# Fitting a helical minibinder to a DNA-binding protein from Coriobacteriia

A binder at this site has to cover greasy side chains while accommodating the polar and charged groups beside them. The target, a DNA-binding protein from Coriobacteriia (possibly a single domain of it), presents helices bearing leucines and aromatic residues, bordered by loops that carry glutamate, arginine and histidine.

Target sequence: MNLFTSDSYRLLCLLANLQTDTLDGKRVRESQQEIAELFHVSKGKLNPLMQSLVASGCIRKYRARSGYTVTDLGARVVEHIAQLEALAHASTESES

Starting minibinder, 94 residues: NEKKEIEKLAKEGSKIAAKAMKLDKKVIKLGVGEEEAFQFAVATYVNARDIRILADPGYPLPYKDKVKKGKEHFKKVKESFAELKKVYAAAKAS

All structures and outcomes described here came from computer models, and none was checked by experiment. Each variant was compared with its parent, the best design up to that point.

In the starting model, the binder's second helix laid Phe38, Val42, Tyr45 and Arg49 along the target. From its first helix, Met21 rested on target Leu38, while Asp24, Lys25 and Ile28 gathered around target His40.

## The face of helix 2

The first variant had tyrosine in place of both Gln39 and Arg49. Gln39 had made no lasting contact, whereas Arg49 had formed a salt bridge with target Glu30 and a hydrogen bond to the backbone of target Leu18. The pair was predicted to be very harmful, and the model could no longer place the binder reliably. Losing the charge pairing was a plausible cause, although the two changes could not be separated.

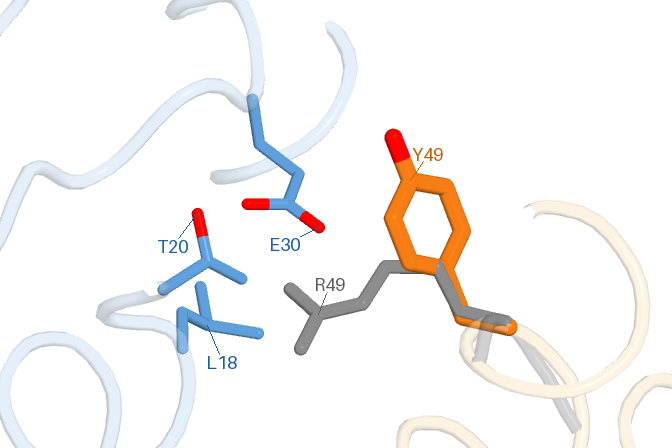
Tyrosine in place of Arg49, overlaid on the parent's pose near target Leu18, Thr20 and Glu30, with the old side chain gray, the new one orange and target residues blue. Throughout, dashed lines are the polar contacts of just the one model drawn; the text goes by what most predictions agree on, which may be fewer bonds.

Next came tyrosine in place of Phe38, whose ring had lain against target Leu14 and Phe39. This was predicted to be harmless, though without benefit, so the parent was kept. The new ring only grazed target Arg10, Leu14, Leu38 and Phe39. The position apparently had room for a hydroxyl but gained nothing from it.

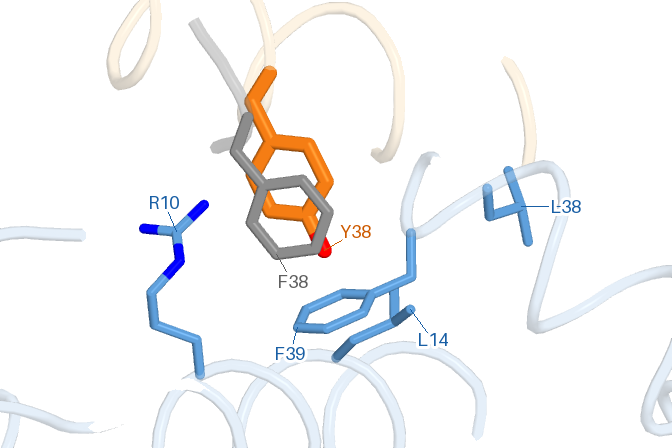
Tyrosine in place of Phe38, with target Arg10, Leu14, Leu38 and Phe39.

Isoleucine was then put in place of Tyr45, which had nestled against target Leu18, Glu30 and Leu38 and formed a hydrogen bond to Glu30. The predicted harm was large, and no dependable binding arrangement emerged. Isoleucine is hydrophobic, but it probably lacked the reach of the ring, and it could offer no hydrogen bond.

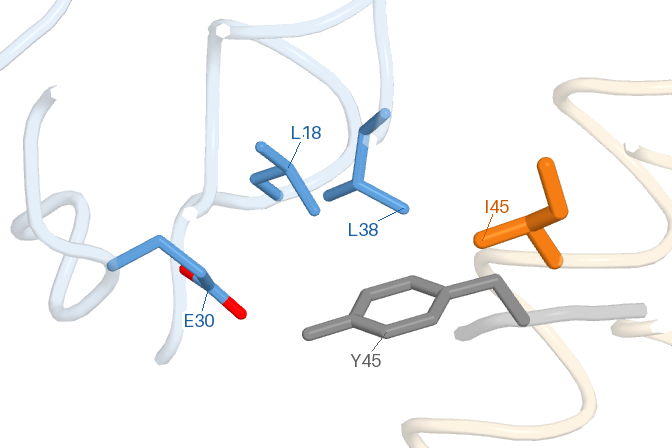
Isoleucine in place of Tyr45, with target Leu18, Glu30 and Leu38.

Another variant carried asparagine in place of Val42, which had sat against target Leu14 and Asn17. It was predicted to be harmful. Asparagine kept the contact with Leu14 but lost that with Asn17. A polar amide was probably costly to bury beside a leucine when it found no hydrogen-bonding partner on the target.

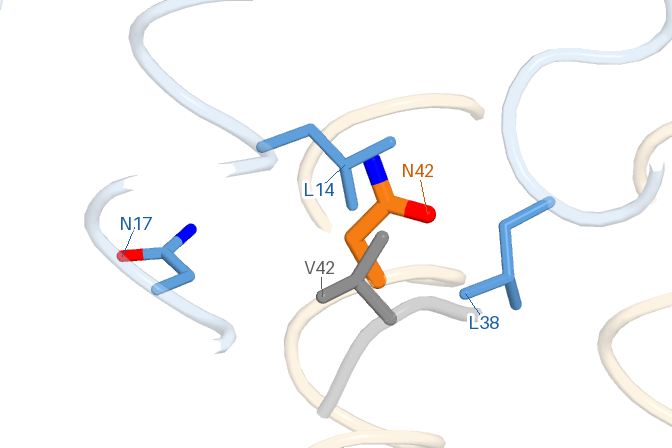
Asparagine in place of Val42, with target Leu14, Asn17 and Leu38.

Serine in place of Tyr45 kept a hydroxyl but removed the ring that had touched the target's Leu18 and Leu38. This was predicted to be severely harmful, leaving the binder's position uncertain. So short a side chain presumably could neither cover the leucines nor carry its hydroxyl to target Glu30.

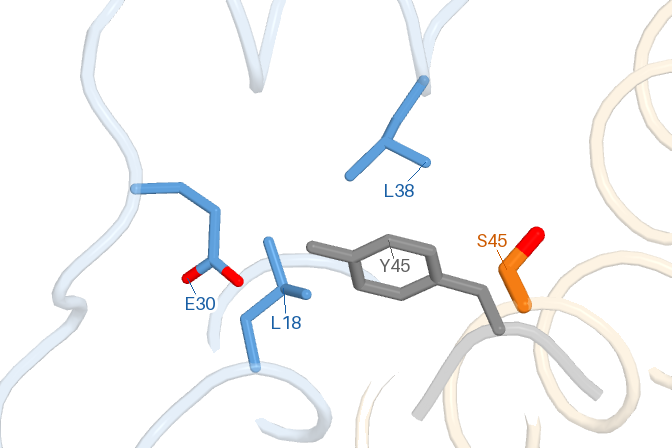
Serine in place of Tyr45, with target Leu18, Glu30 and Leu38.

Alanine was tried in place of Val46, a residue that had only brushed target Asn17 and Leu18. The model predicted the change to be harmful. Alanine retained a faint contact with Asn17 and none with Leu18. Valine may have helped shield the hydrophobic patch, though such light contacts gave little explanation.

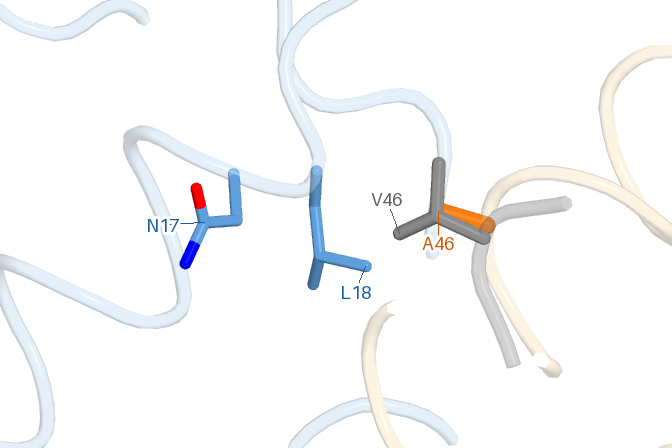
Alanine in place of Val46, with target Asn17 and Leu18.

## Around target Glu30

One variant combined aspartate in place of Gln39, which had no steady partner, with lysine in place of Arg49, the partner of target Glu30 and the Leu18 backbone. Together they were predicted to be harmful. Asp39 stayed clear of the target, while Lys49 preserved the salt bridge and backbone hydrogen bond and also leaned against Glu30. The contacts did not account for the decline.

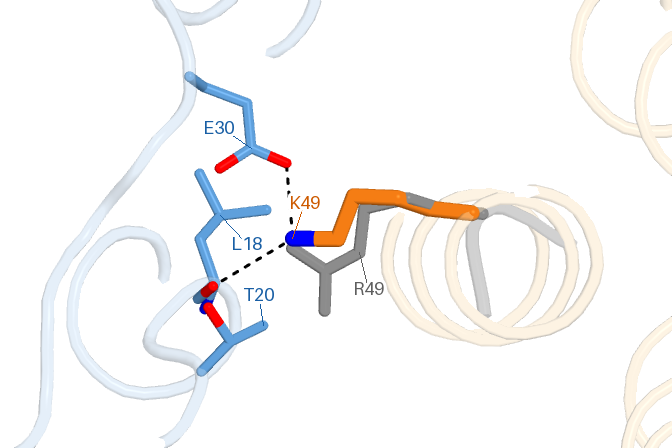
Lysine in place of Arg49, with target Leu18, Thr20 and Glu30.

Tyrosine in place of Phe38 was then paired with tryptophan in place of Tyr45. The old rings had covered target Leu14 and Phe39, and target Leu18, Glu30 and Leu38, respectively. The combination was predicted to be very harmful, and no trustworthy complex was obtained. Because Tyr38 alone had been tolerated, suspicion fell on tryptophan, whose larger ring may have fitted poorly and could not reproduce tyrosine's hydroxyl.

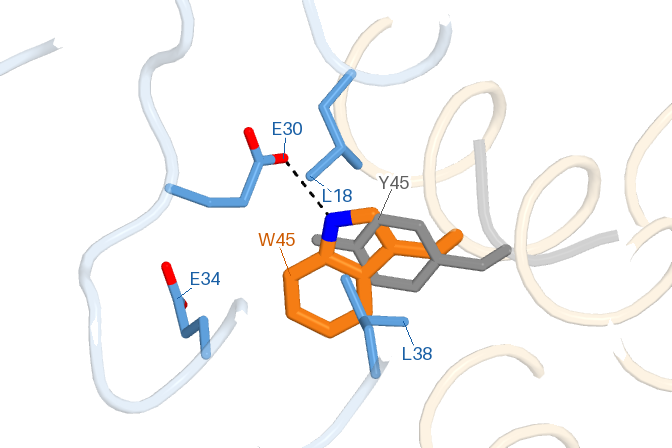
Tryptophan in place of Tyr45, with target Leu18, Glu30, Glu34 and Leu38.

Lysine in place of Arg49 was also examined alone, at the link to target Glu30 and the Leu18 backbone. It was predicted to be harmful. Lysine maintained both interactions, but binder Tyr45 lost its close packing against Glu30. Positive charge evidently did not suffice. Arginine's longer, flat guanidinium group may have held this polar cluster in a better geometry.

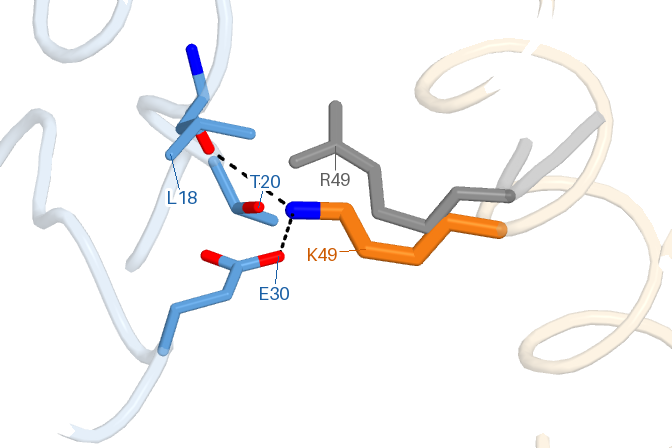
Lysine in place of Arg49 as a single change, with target Leu18, Thr20 and Glu30.

Glutamate in place of Tyr45 altered the side chain that had joined the target's Leu18 and Leu38 to its Glu30. Great harm was predicted, and the model settled on no convincing placement. In the parent's arrangement, the new carboxylate would have faced another negative charge while lying among leucines, both likely penalties.

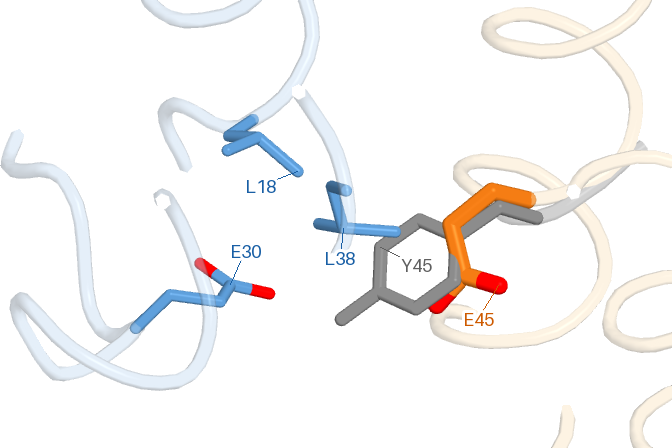
Glutamate in place of Tyr45, with target Leu18, Glu30 and Leu38.

## The flanks of the hydrophobic patch

Valine in place of Met21 accompanied tyrosine in place of Phe38. The methionine had rested on target Leu38, and the phenylalanine on target Leu14 and Phe39. The pair was predicted to be harmless but no better, and the starting design remained the parent. Val21 merely skimmed target Glu37, Leu38 and His40, while Tyr38 lay against target Leu14 and formed a hydrogen bond to its backbone. That bond may have offset the looser packing, or neither difference mattered much.

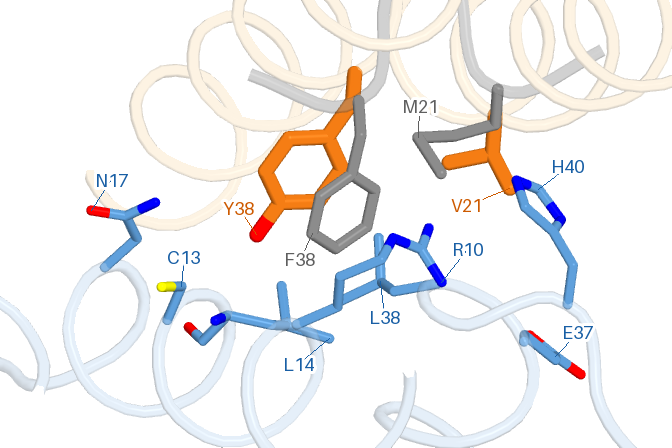
Valine in place of Met21 and tyrosine in place of Phe38, with target Arg10, Cys13, Leu14, Asn17, Glu37, Leu38 and His40.

Near the start of helix 2, arginine was put in place of Glu35, which had lain close to the like charge of target Glu85. This change was predicted to be helpful, and the variant became the new parent. Arg35 formed a salt bridge with Glu85, so the gain most likely came from turning a repulsion into an attraction.

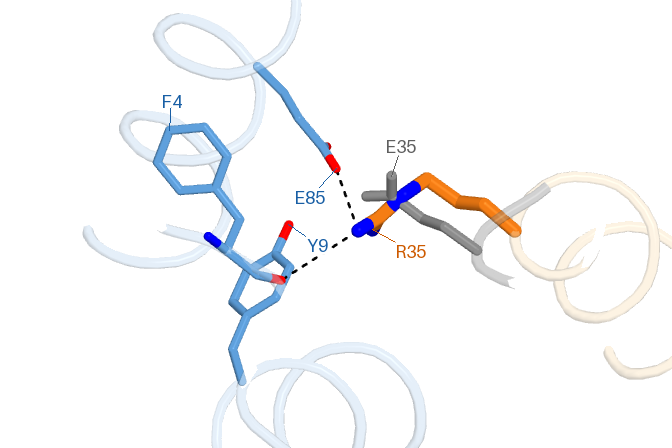
Arginine in place of Glu35, with target Phe4, Tyr9 and Glu85.

In the binder's third helix, glutamate was tried in place of Ala82, which had no persistent contact with the target. The prediction was neutral, and the change was not kept. Glu82 also stayed away from the target, which probably explained why its charge made little difference.

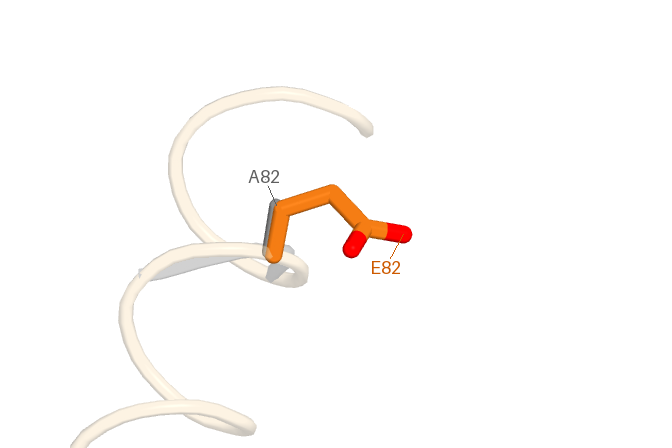
Glutamate in place of Ala82, with the parent overlaid on the new pose and no target residue near enough to draw.

## Along the target's loops

With Arg35 retained, phenylalanine in place of Tyr45 was combined with lysine in place of Arg49. Both old residues had bonded to target Glu30, with the tyrosine also covering target Leu18 and Leu38 and the arginine reaching the Leu18 backbone. The variant was predicted to be very harmful, and its position on the target was unresolved. Lysine alone had done less damage in the earlier parent, which suggested that losing the hydroxyl further weakened the hold on Glu30.

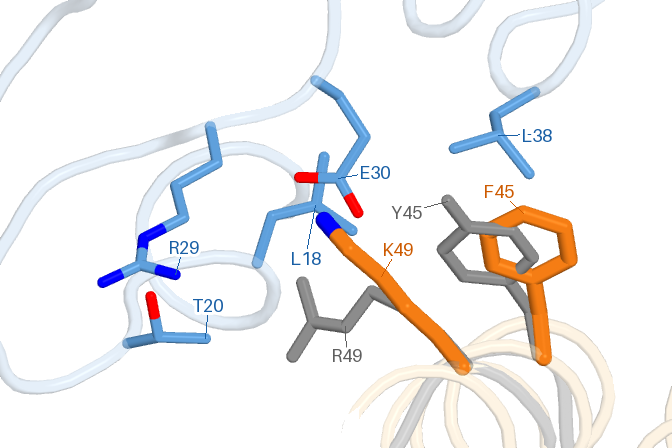
Phenylalanine in place of Tyr45 and lysine in place of Arg49, overlaid on the parent's pose with target Leu18, Thr20, Arg29, Glu30 and Leu38.

Phenylalanine in place of Tyr45 was next joined by methionine in place of Arg35, altering partners of target Glu30 and Glu85, respectively. This pair was predicted to be harmful. Phe45 still covered target Leu18 and Leu38 but no longer engaged Glu30, and Met35 lay against target Tyr9 and Arg10 with no salt bridge. Binder Met21 gained contact with target His40, and binder Phe38 with target Arg10. The added packing apparently failed to repay the lost polar interactions, though neither change could be blamed alone.

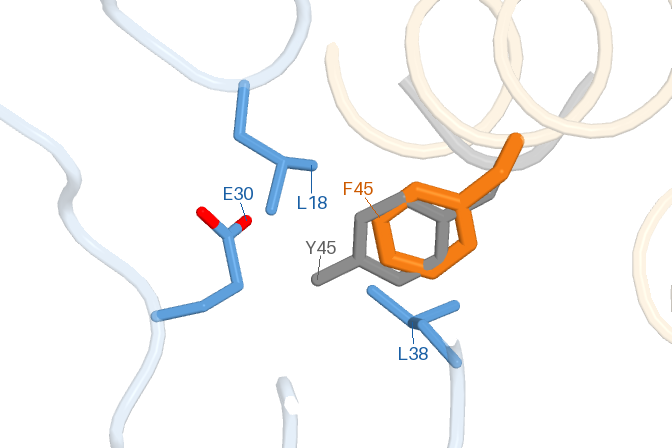
Phenylalanine in place of Tyr45, with target Leu18, Glu30 and Leu38.

A further variant had glutamate in place of Asp24, which had formed a hydrogen bond to target His40, and tyrosine in place of Ile53, which had lacked a steady contact. The model predicted the pair to be helpful, and both changes were kept. Glu24 preserved the bond to His40, Tyr53 settled against target Arg29, and binder Phe38 gained contact with target Cys13. An aromatic ring suits arginine's flat, charged end and may have extended the interface, but the credit could not be divided between the changes.

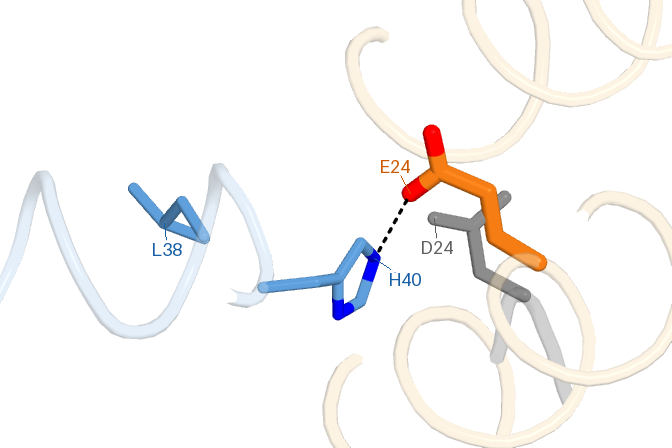
Glutamate in place of Asp24, with target Leu38 and His40.

## What this target wants from a binder

This last variant was the best overall. With Glu24, Arg35 and Tyr53, it was predicted to be far better than the starting design, and its interface was modelled with confidence.

Final sequence: NEKKEIEKLAKEGSKIAAKAMKLEKKVIKLGVGEREAFQFAVATYVNARDIRYLADPGYPLPYKDKVKKGKEHFKKVKESFAELKKVYAAAKAS

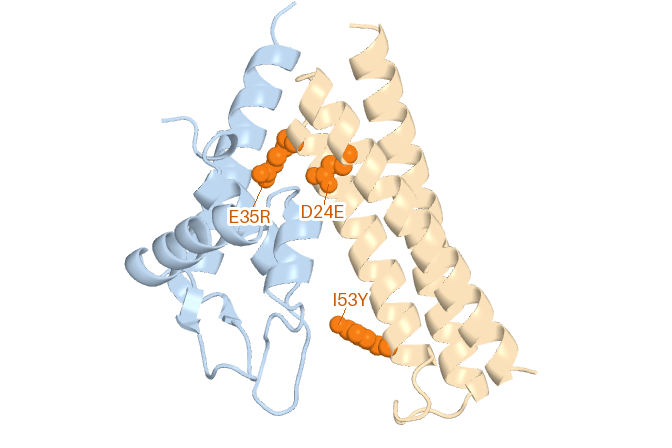
The final complex, with the target pale blue, the binder pale orange and the side chains that differ from the start shown as orange spheres.

The predictions favored a central pair on the binder's second helix: tyrosine at position 45, covering the target's leucines while bonding to its Glu30, and arginine at 49, engaging Glu30 and the target's Leu18 backbone. Every variant that replaced either residue fared worse. Beside them, the models preferred valine at 42 and 46 and accepted either phenylalanine or tyrosine at 38.

At the edges, they favored arginine at binder position 35, opposite target Glu85 and, in the final model, against target Phe4. The best design also had methionine at 21 against target Leu38, glutamate at 24 bonded to target His40, and tyrosine at 53 against target Arg29, although the last two were assessed only together.

The predictions weighed against placing negative charge opposite the target's glutamates, burying an unpaired polar group at 42, and shrinking the side chain at 46. They also discouraged treating lysine as equivalent to arginine at 49, or another ring as equivalent to tyrosine at 45.